Changes to a nanobody modelled against BolA-like protein 3

The surface of BolA-like protein 3 covered by this nanobody comprised a helical face, the exposed edge of a neighbouring strand and the loop leading into that strand. All structures and effects described here were computed, and none was confirmed by experiment.

Target sequence: TYIFFNVFCNPIELTRNVSTQTEGEVRIAKVLKEKFPLASSLKVVDISGGCGSMYEIHIESKEFKGKRTVQQHQLVNQALQEEIQAMHGLRIFTTIPRN

Starting nanobody sequence: EVQLVESGGGLVQPGGSLRLSCAASGRTDSILSMAWFRQAPGQEREFVAGINLIDGNTLYADSVRGRFTNSRDNSKNTLYLQMNSLRAEDTAVYYCAASEFYFIKGADNSQFYDYWGQGTLVTVSS

Predicted structure:
Amino acid sequence: TYIFFNVFCNPIELTRNVSTQTEGEVRIAKVLKEKFPLASSLKVVDISGGCGSMYEIHIESKEFKGKRTVQQHQLVNQALQEEIQAMHGLRIFTTIPRN
Amino acid sequence: EVQLVESGGGLVQPGGSLRLSCAASGRTDSILSMAWFRQAPGQEREFVAGINLIDGNTLYADSVRGRFTNSRDNSKNTLYLQMNSLRAEDTAVYYCAASEFYFIKGADNSQFYDYWGQGTLVTVSS
């Protein structure tokens, strides 16, 4: 969601700058790719208008097989342990690939 | 859709204890945090206590720290607020709220909570 909050620096209405990822998005994606090398899909979105305070993460990986949803979220939080300290919050969506 | 149902409110003497419950149902997989807010007559709704569901980290308003404790069921679908050493100023309608955010900051900001219960009344009266 792109609802305006106190933590946003710029509102985004019709367009997001989809041709340019933020430095924070790139850094977080790199960490997740290193920690989940078997991930089949990874999407990191700064939802704070580019301020790096709020992120939404979508990750699909077979490394989540056999784990309850909360355990999958714990693995993502642990992988981002250092990066989270600069954030205000994040949303996490994990999926298990069909194969 | 997430539904939150509070229970456990009632009348209690000053110094007494009460335990509130909040049962969450529906599509709860995306819920990463829950909180209690309260509203007394003529006052704005205020944050009481919050918990991140991933790691169990809690945050308390200064006015309740040391007296109130958040905890959760192992099933992760029920949030409890144990209220001890109750005072007249704790009288309020208590609301359970849930969010898709894991919070580092801002857990006390009601605008980050998308799901709310109907509230349960707590009256502390001598």

Residues were numbered sequentially along each chain, without an antibody numbering scheme. Each mutant was made from, and compared with, the best design so far, called the template.

L32F replaced a CDR1 leucine that lay against target H73, R91 and I92. Predicted binding was far weaker. The complex could not be modelled reliably, perhaps because a rigid ring fitted poorly between the target's helix and strand.

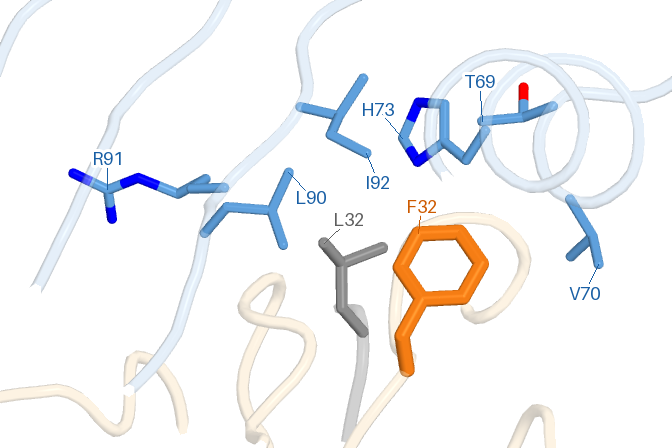
L32F near target H73, R91 and I92, with the old side chain in gray, the new one in orange and target residues in blue. Dashes in these pictures mark polar contacts in a single prediction; the text follows the consensus of the predictions, so the two can differ.

S33G/K105I altered a CDR1 serine without lasting target contact and a CDR3 lysine that leaned on target H88 and shared a backbone hydrogen bond with it. The pair greatly weakened predicted binding. No dependable structure emerged, and neither change could be blamed individually.

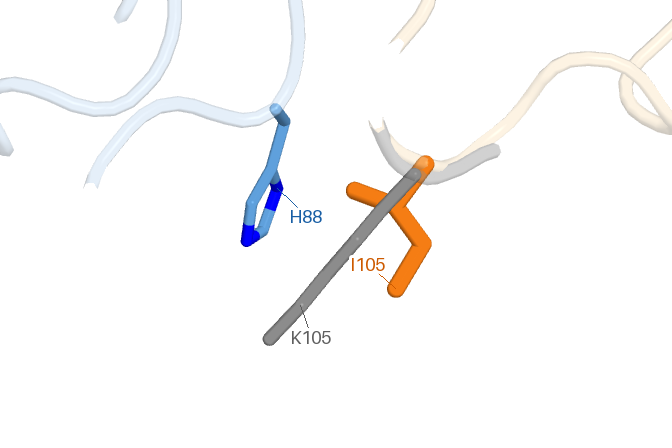
K105I beside target H88.

Y102P changed a CDR3 tyrosine that contacted target I84 and L90 and hydrogen-bonded to L90, backbone to backbone. Binding was predicted to be much weaker, and the nanobody's placement became uncertain. Proline lacks an amide hydrogen and restricts the backbone, which probably disrupted pairing with the target strand.

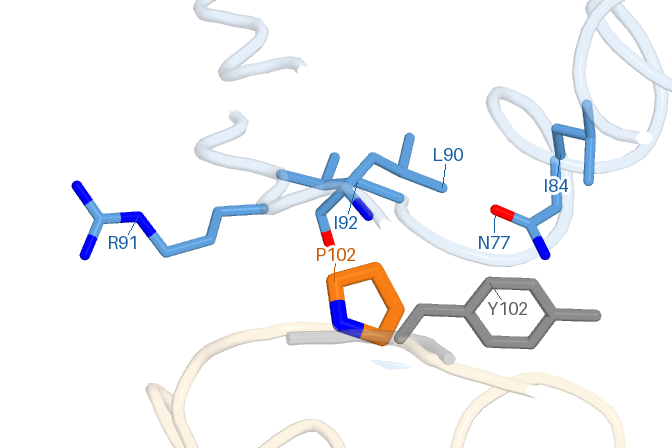
Y102P, overlaid on the earlier design's pose, near target N77, I84 and L90.

I104L shifted a side-chain branch in a CDR3 residue that met target I84, M87 and H88 and formed a backbone hydrogen bond with H88. Predicted binding fell sharply. No trustworthy pose was obtained, suggesting sensitivity to shape beside this target loop.

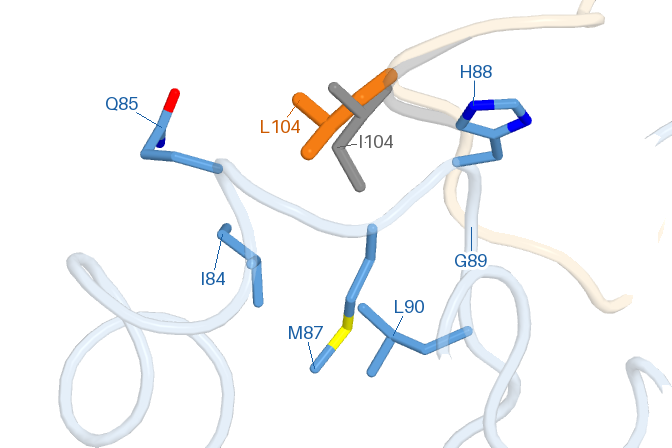
I104L with target I84, M87 and H88.

Q111W enlarged a CDR3 glutamine that only grazed target F4. The mutant was predicted to bind far more weakly. It had no reliable pose, and the slight original contact did not explain the loss.

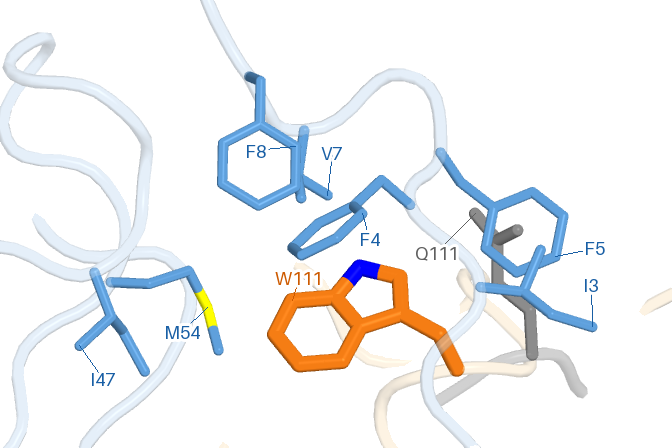
Q111W near target I3, F4 and F5.

F101Y added a hydroxyl to the CDR3 ring nestled among target F5, I47, M54, L90 and R91. Predicted binding became much weaker. The tyrosine kept all these partners except F5, so the likely cost was accommodating a polar group in a largely nonpolar site.

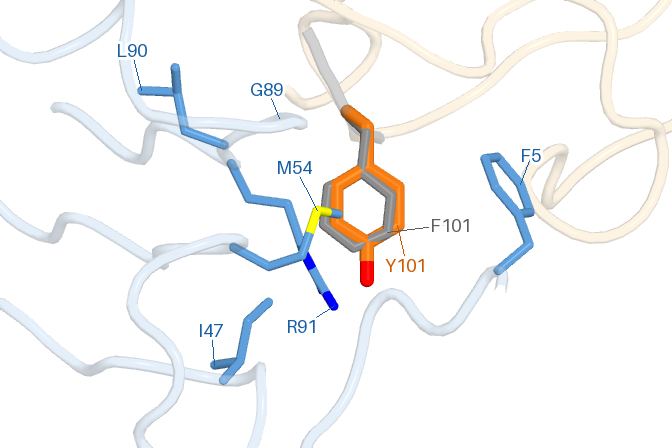
F101Y among target F5, I47, M54, L90 and R91.

L32M substituted a flexible chain for the leucine touching target H73, R91 and I92. Predicted binding was essentially unchanged. Methionine retained H73 and I92, while binder E100 lost its salt bridge to target R91. New contacts from binder I54 to target V70 and binder F112 to target M54 may have compensated.

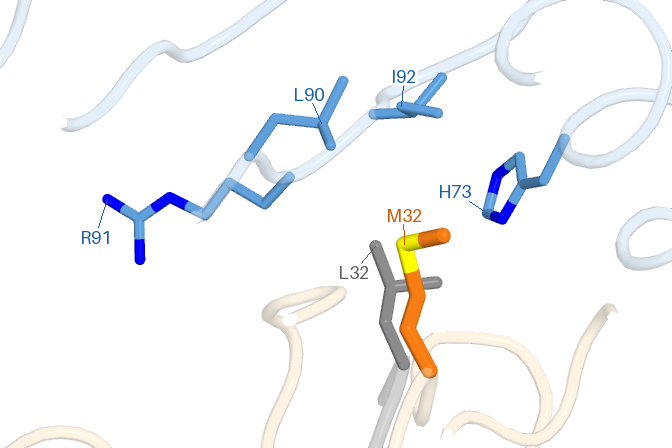
L32M near target H73, R91 and I92.

S30N lengthened a CDR1 serine that scarcely reached target F93. Predicted binding was stronger, and this mutant became the template. Asparagine rested against F93, its extra reach probably filling a gap at the interface rim.

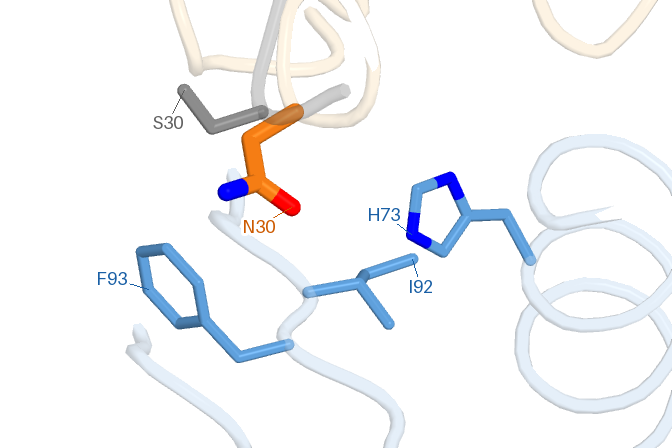
S30N beside target F93.

Y102Q removed the ring that, in this template, contacted target N77, I84 and L90. The change weakened predicted binding. Glutamine preserved the backbone bond to L90 and hydrogen-bonded to N77, and binder K105 and G106 gained bonds to the target backbone. These apparently did not repay the loss of the ring's packing and of CDR1 contacts with target T69, I92 and F93.

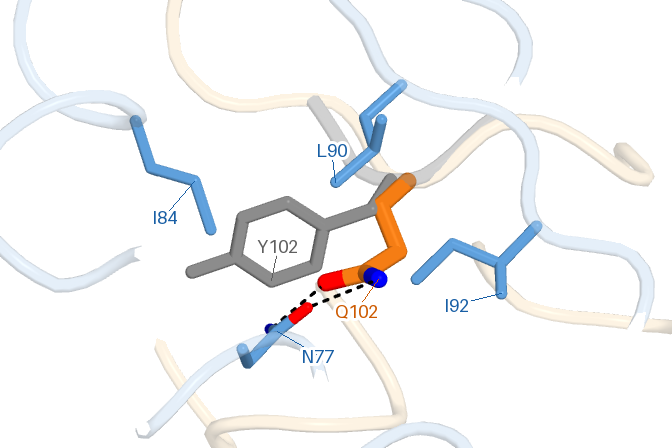
Y102Q with target N77, I84 and L90.

L32D introduced a carboxylate where leucine now touched target H73 and I92. Binding was predicted to be stronger, giving a new template, S30N/L32D. Aspartate stayed against H73 and hydrogen-bonded to it, suggesting that a compact polar partner suited this histidine. Elsewhere, binder N30 left target F93, binder I54 exchanged target Q74 for V70, and binder F112 reached target M54.

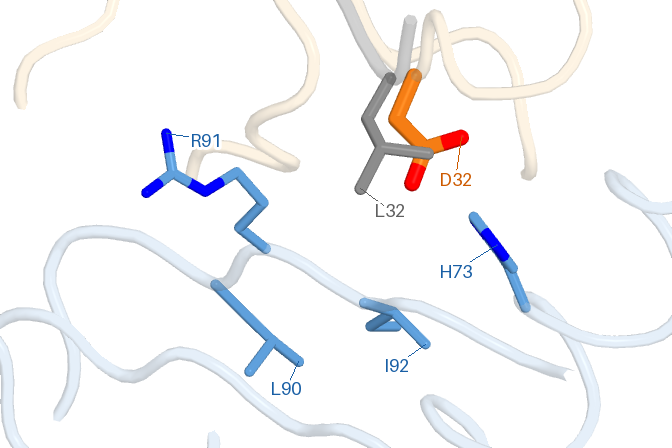
L32D near target H73 and I92.

D32P replaced the aspartate bonded to target H73. Predicted binding dropped steeply. Proline made no persistent target contact, and binder I54 lost target H73 and N77. Both the missing hydrogen bond and a constrained CDR1 backbone may have contributed.

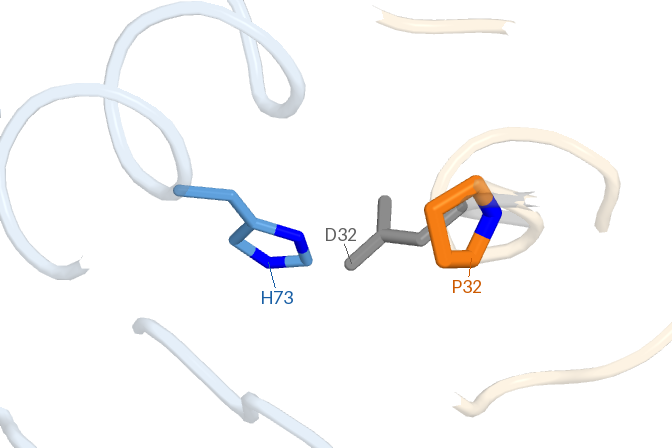
D32P beside target H73.

I54W/Q111A changed the CDR2 isoleucine lying on target V70, H73 and N77, together with the glutamine now resting on target F4. Predicted binding was weaker. Tryptophan kept those helix contacts and added packing and a backbone hydrogen bond at Q74, whereas alanine lost hold of the target. Either a poorly accommodated ring or the lost F4 contact could have been responsible.

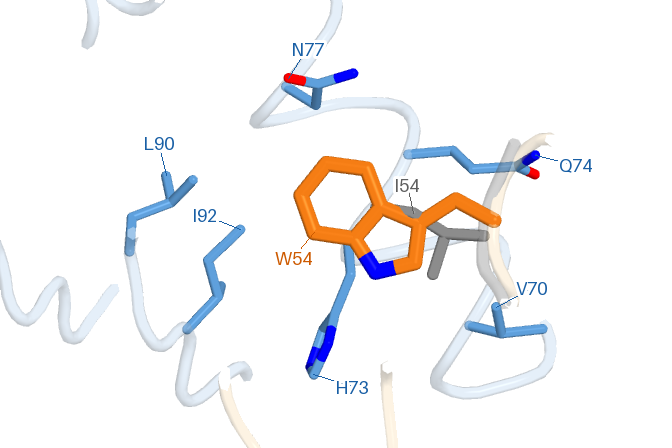
I54W with target V70, H73, Q74 and N77.

I104F put a ring in place of the isoleucine contacting target I84, M87 and H88. Much weaker binding was predicted. Phenylalanine retained those partners and the backbone bond, and also reached target G89 and L90. The added contacts may therefore have reflected crowding, consistent with the shape sensitivity suggested by I104L.

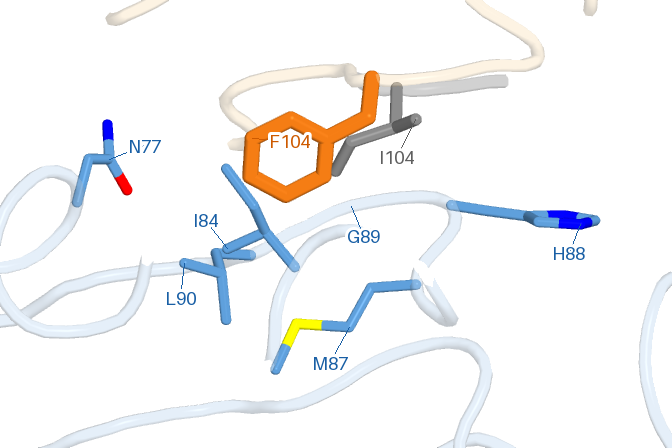
I104F among target I84, M87, H88, G89 and L90.

F103K replaced a CDR3 phenylalanine that only brushed target H88 and G89. Predicted binding was greatly weakened. Lysine hardly met H88, and the adjacent binder I104 lost its packing against target M87 and H88. The ring may have supported the shape of CDR3 despite its scant direct contact.

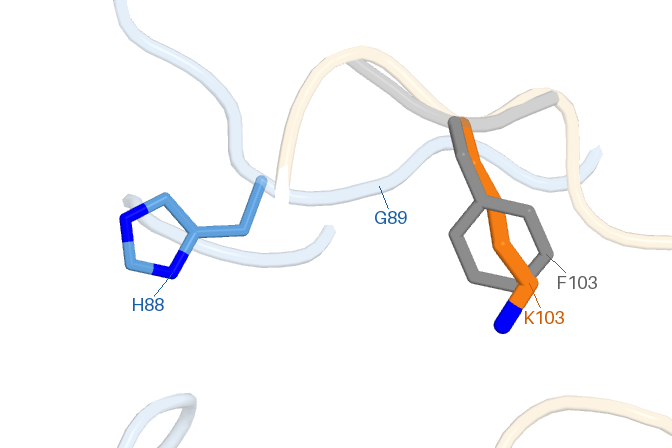
F103K near target H88 and G89.

I54P/I104N changed two isoleucines, the first lying on target V70, H73 and N77 and the second on target I84, M87 and H88. Predicted binding strengthened, and both changes entered the template. Proline touched only target Q74, and binder N30 regained target F93. Asparagine kept the I84 contact and the backbone bond to H88 while adding hydrogen bonds to the backbone of I84 and M87. A small amide plausibly suited these exposed backbone groups, although neither change was tested alone.

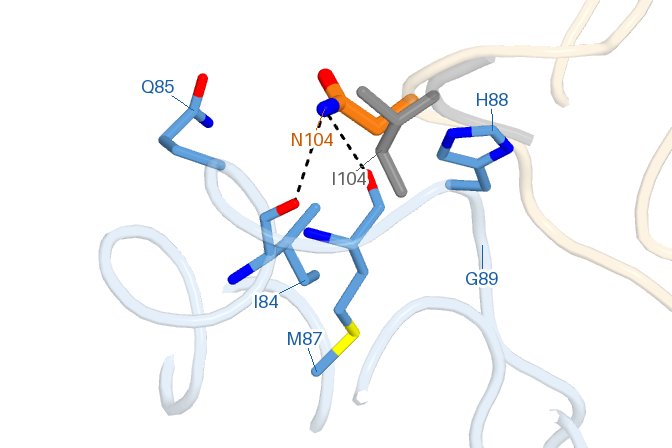
I104N with target I84, M87 and H88.

D114A removed a CDR3 charge that had no stable target partner. Predicted binding stayed about the same, and the template was kept. Alanine also made no lasting contact, as expected for a position outside the interface.

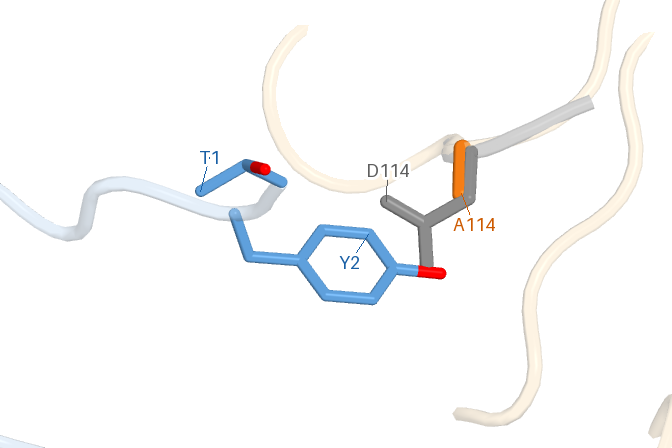
D114A with target T1 and Y2.

D32Y/N109W placed aromatic residues at the aspartate bonded to target H73 and at a CDR3 asparagine with no regular target contact. Predicted binding was far weaker. Tyrosine still hydrogen-bonded to H73 and reached target T69, tryptophan met target I3, F4 and H88, and binder E100 regained its salt bridge to target R91, while binder N30 lost target F93. Excess bulk at binder position 32 would agree with L32F, but the tryptophan could equally have been the cause.

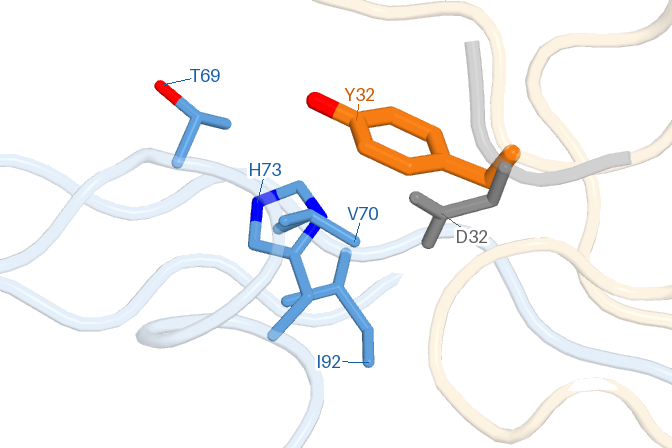
D32Y near target T69 and H73.

The best design overall was S30N/L32D/I54P/I104N, with a confidently modelled interface and far stronger predicted binding than the starting nanobody.

Final nanobody sequence: EVQLVESGGGLVQPGGSLRLSCAASGRTDNIDSMAWFRQAPGQEREFVAGINLPDGNTLYADSVRGRFTNSRDNSKNTLYLQMNSLRAEDTAVYYCAASEFYFNKGADNSQFYDYWGQGTLVTVSS

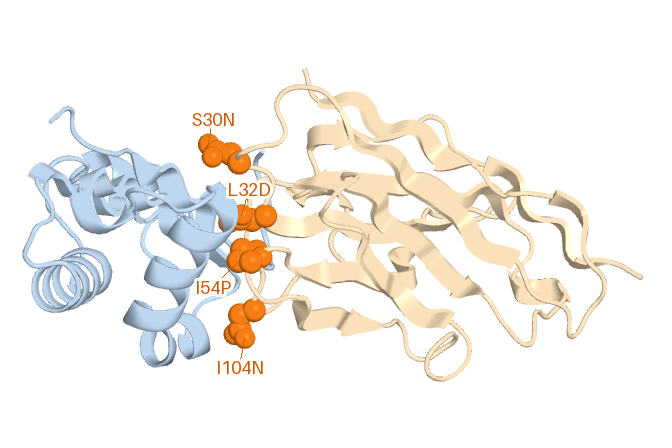
The final complex, with the target in pale blue, the binder in pale orange and side chains differing from the start as orange spheres.

Overall, the predictions favored a CDR3 that paired its backbone with target L90 and H88 through binder positions 102, 104 and 105. They preferred phenylalanine at binder 101, against target I47, M54, L90 and R91, along with tyrosine at 102 and a supporting phenylalanine at 103. Compact polar residues suited the surrounding sites: aspartate at binder 32 for target H73, asparagine at 30 for target F93 and, in combination with proline at 54, asparagine at 104 for the backbone of target I84 and M87. The predictions disfavored proline at binder 32 or 102, aromatic bulk at 32, 104 or 111, leucine at 104 and a hydroxyl on the ring at 101. Additional contacts alone did not ensure stronger predicted binding.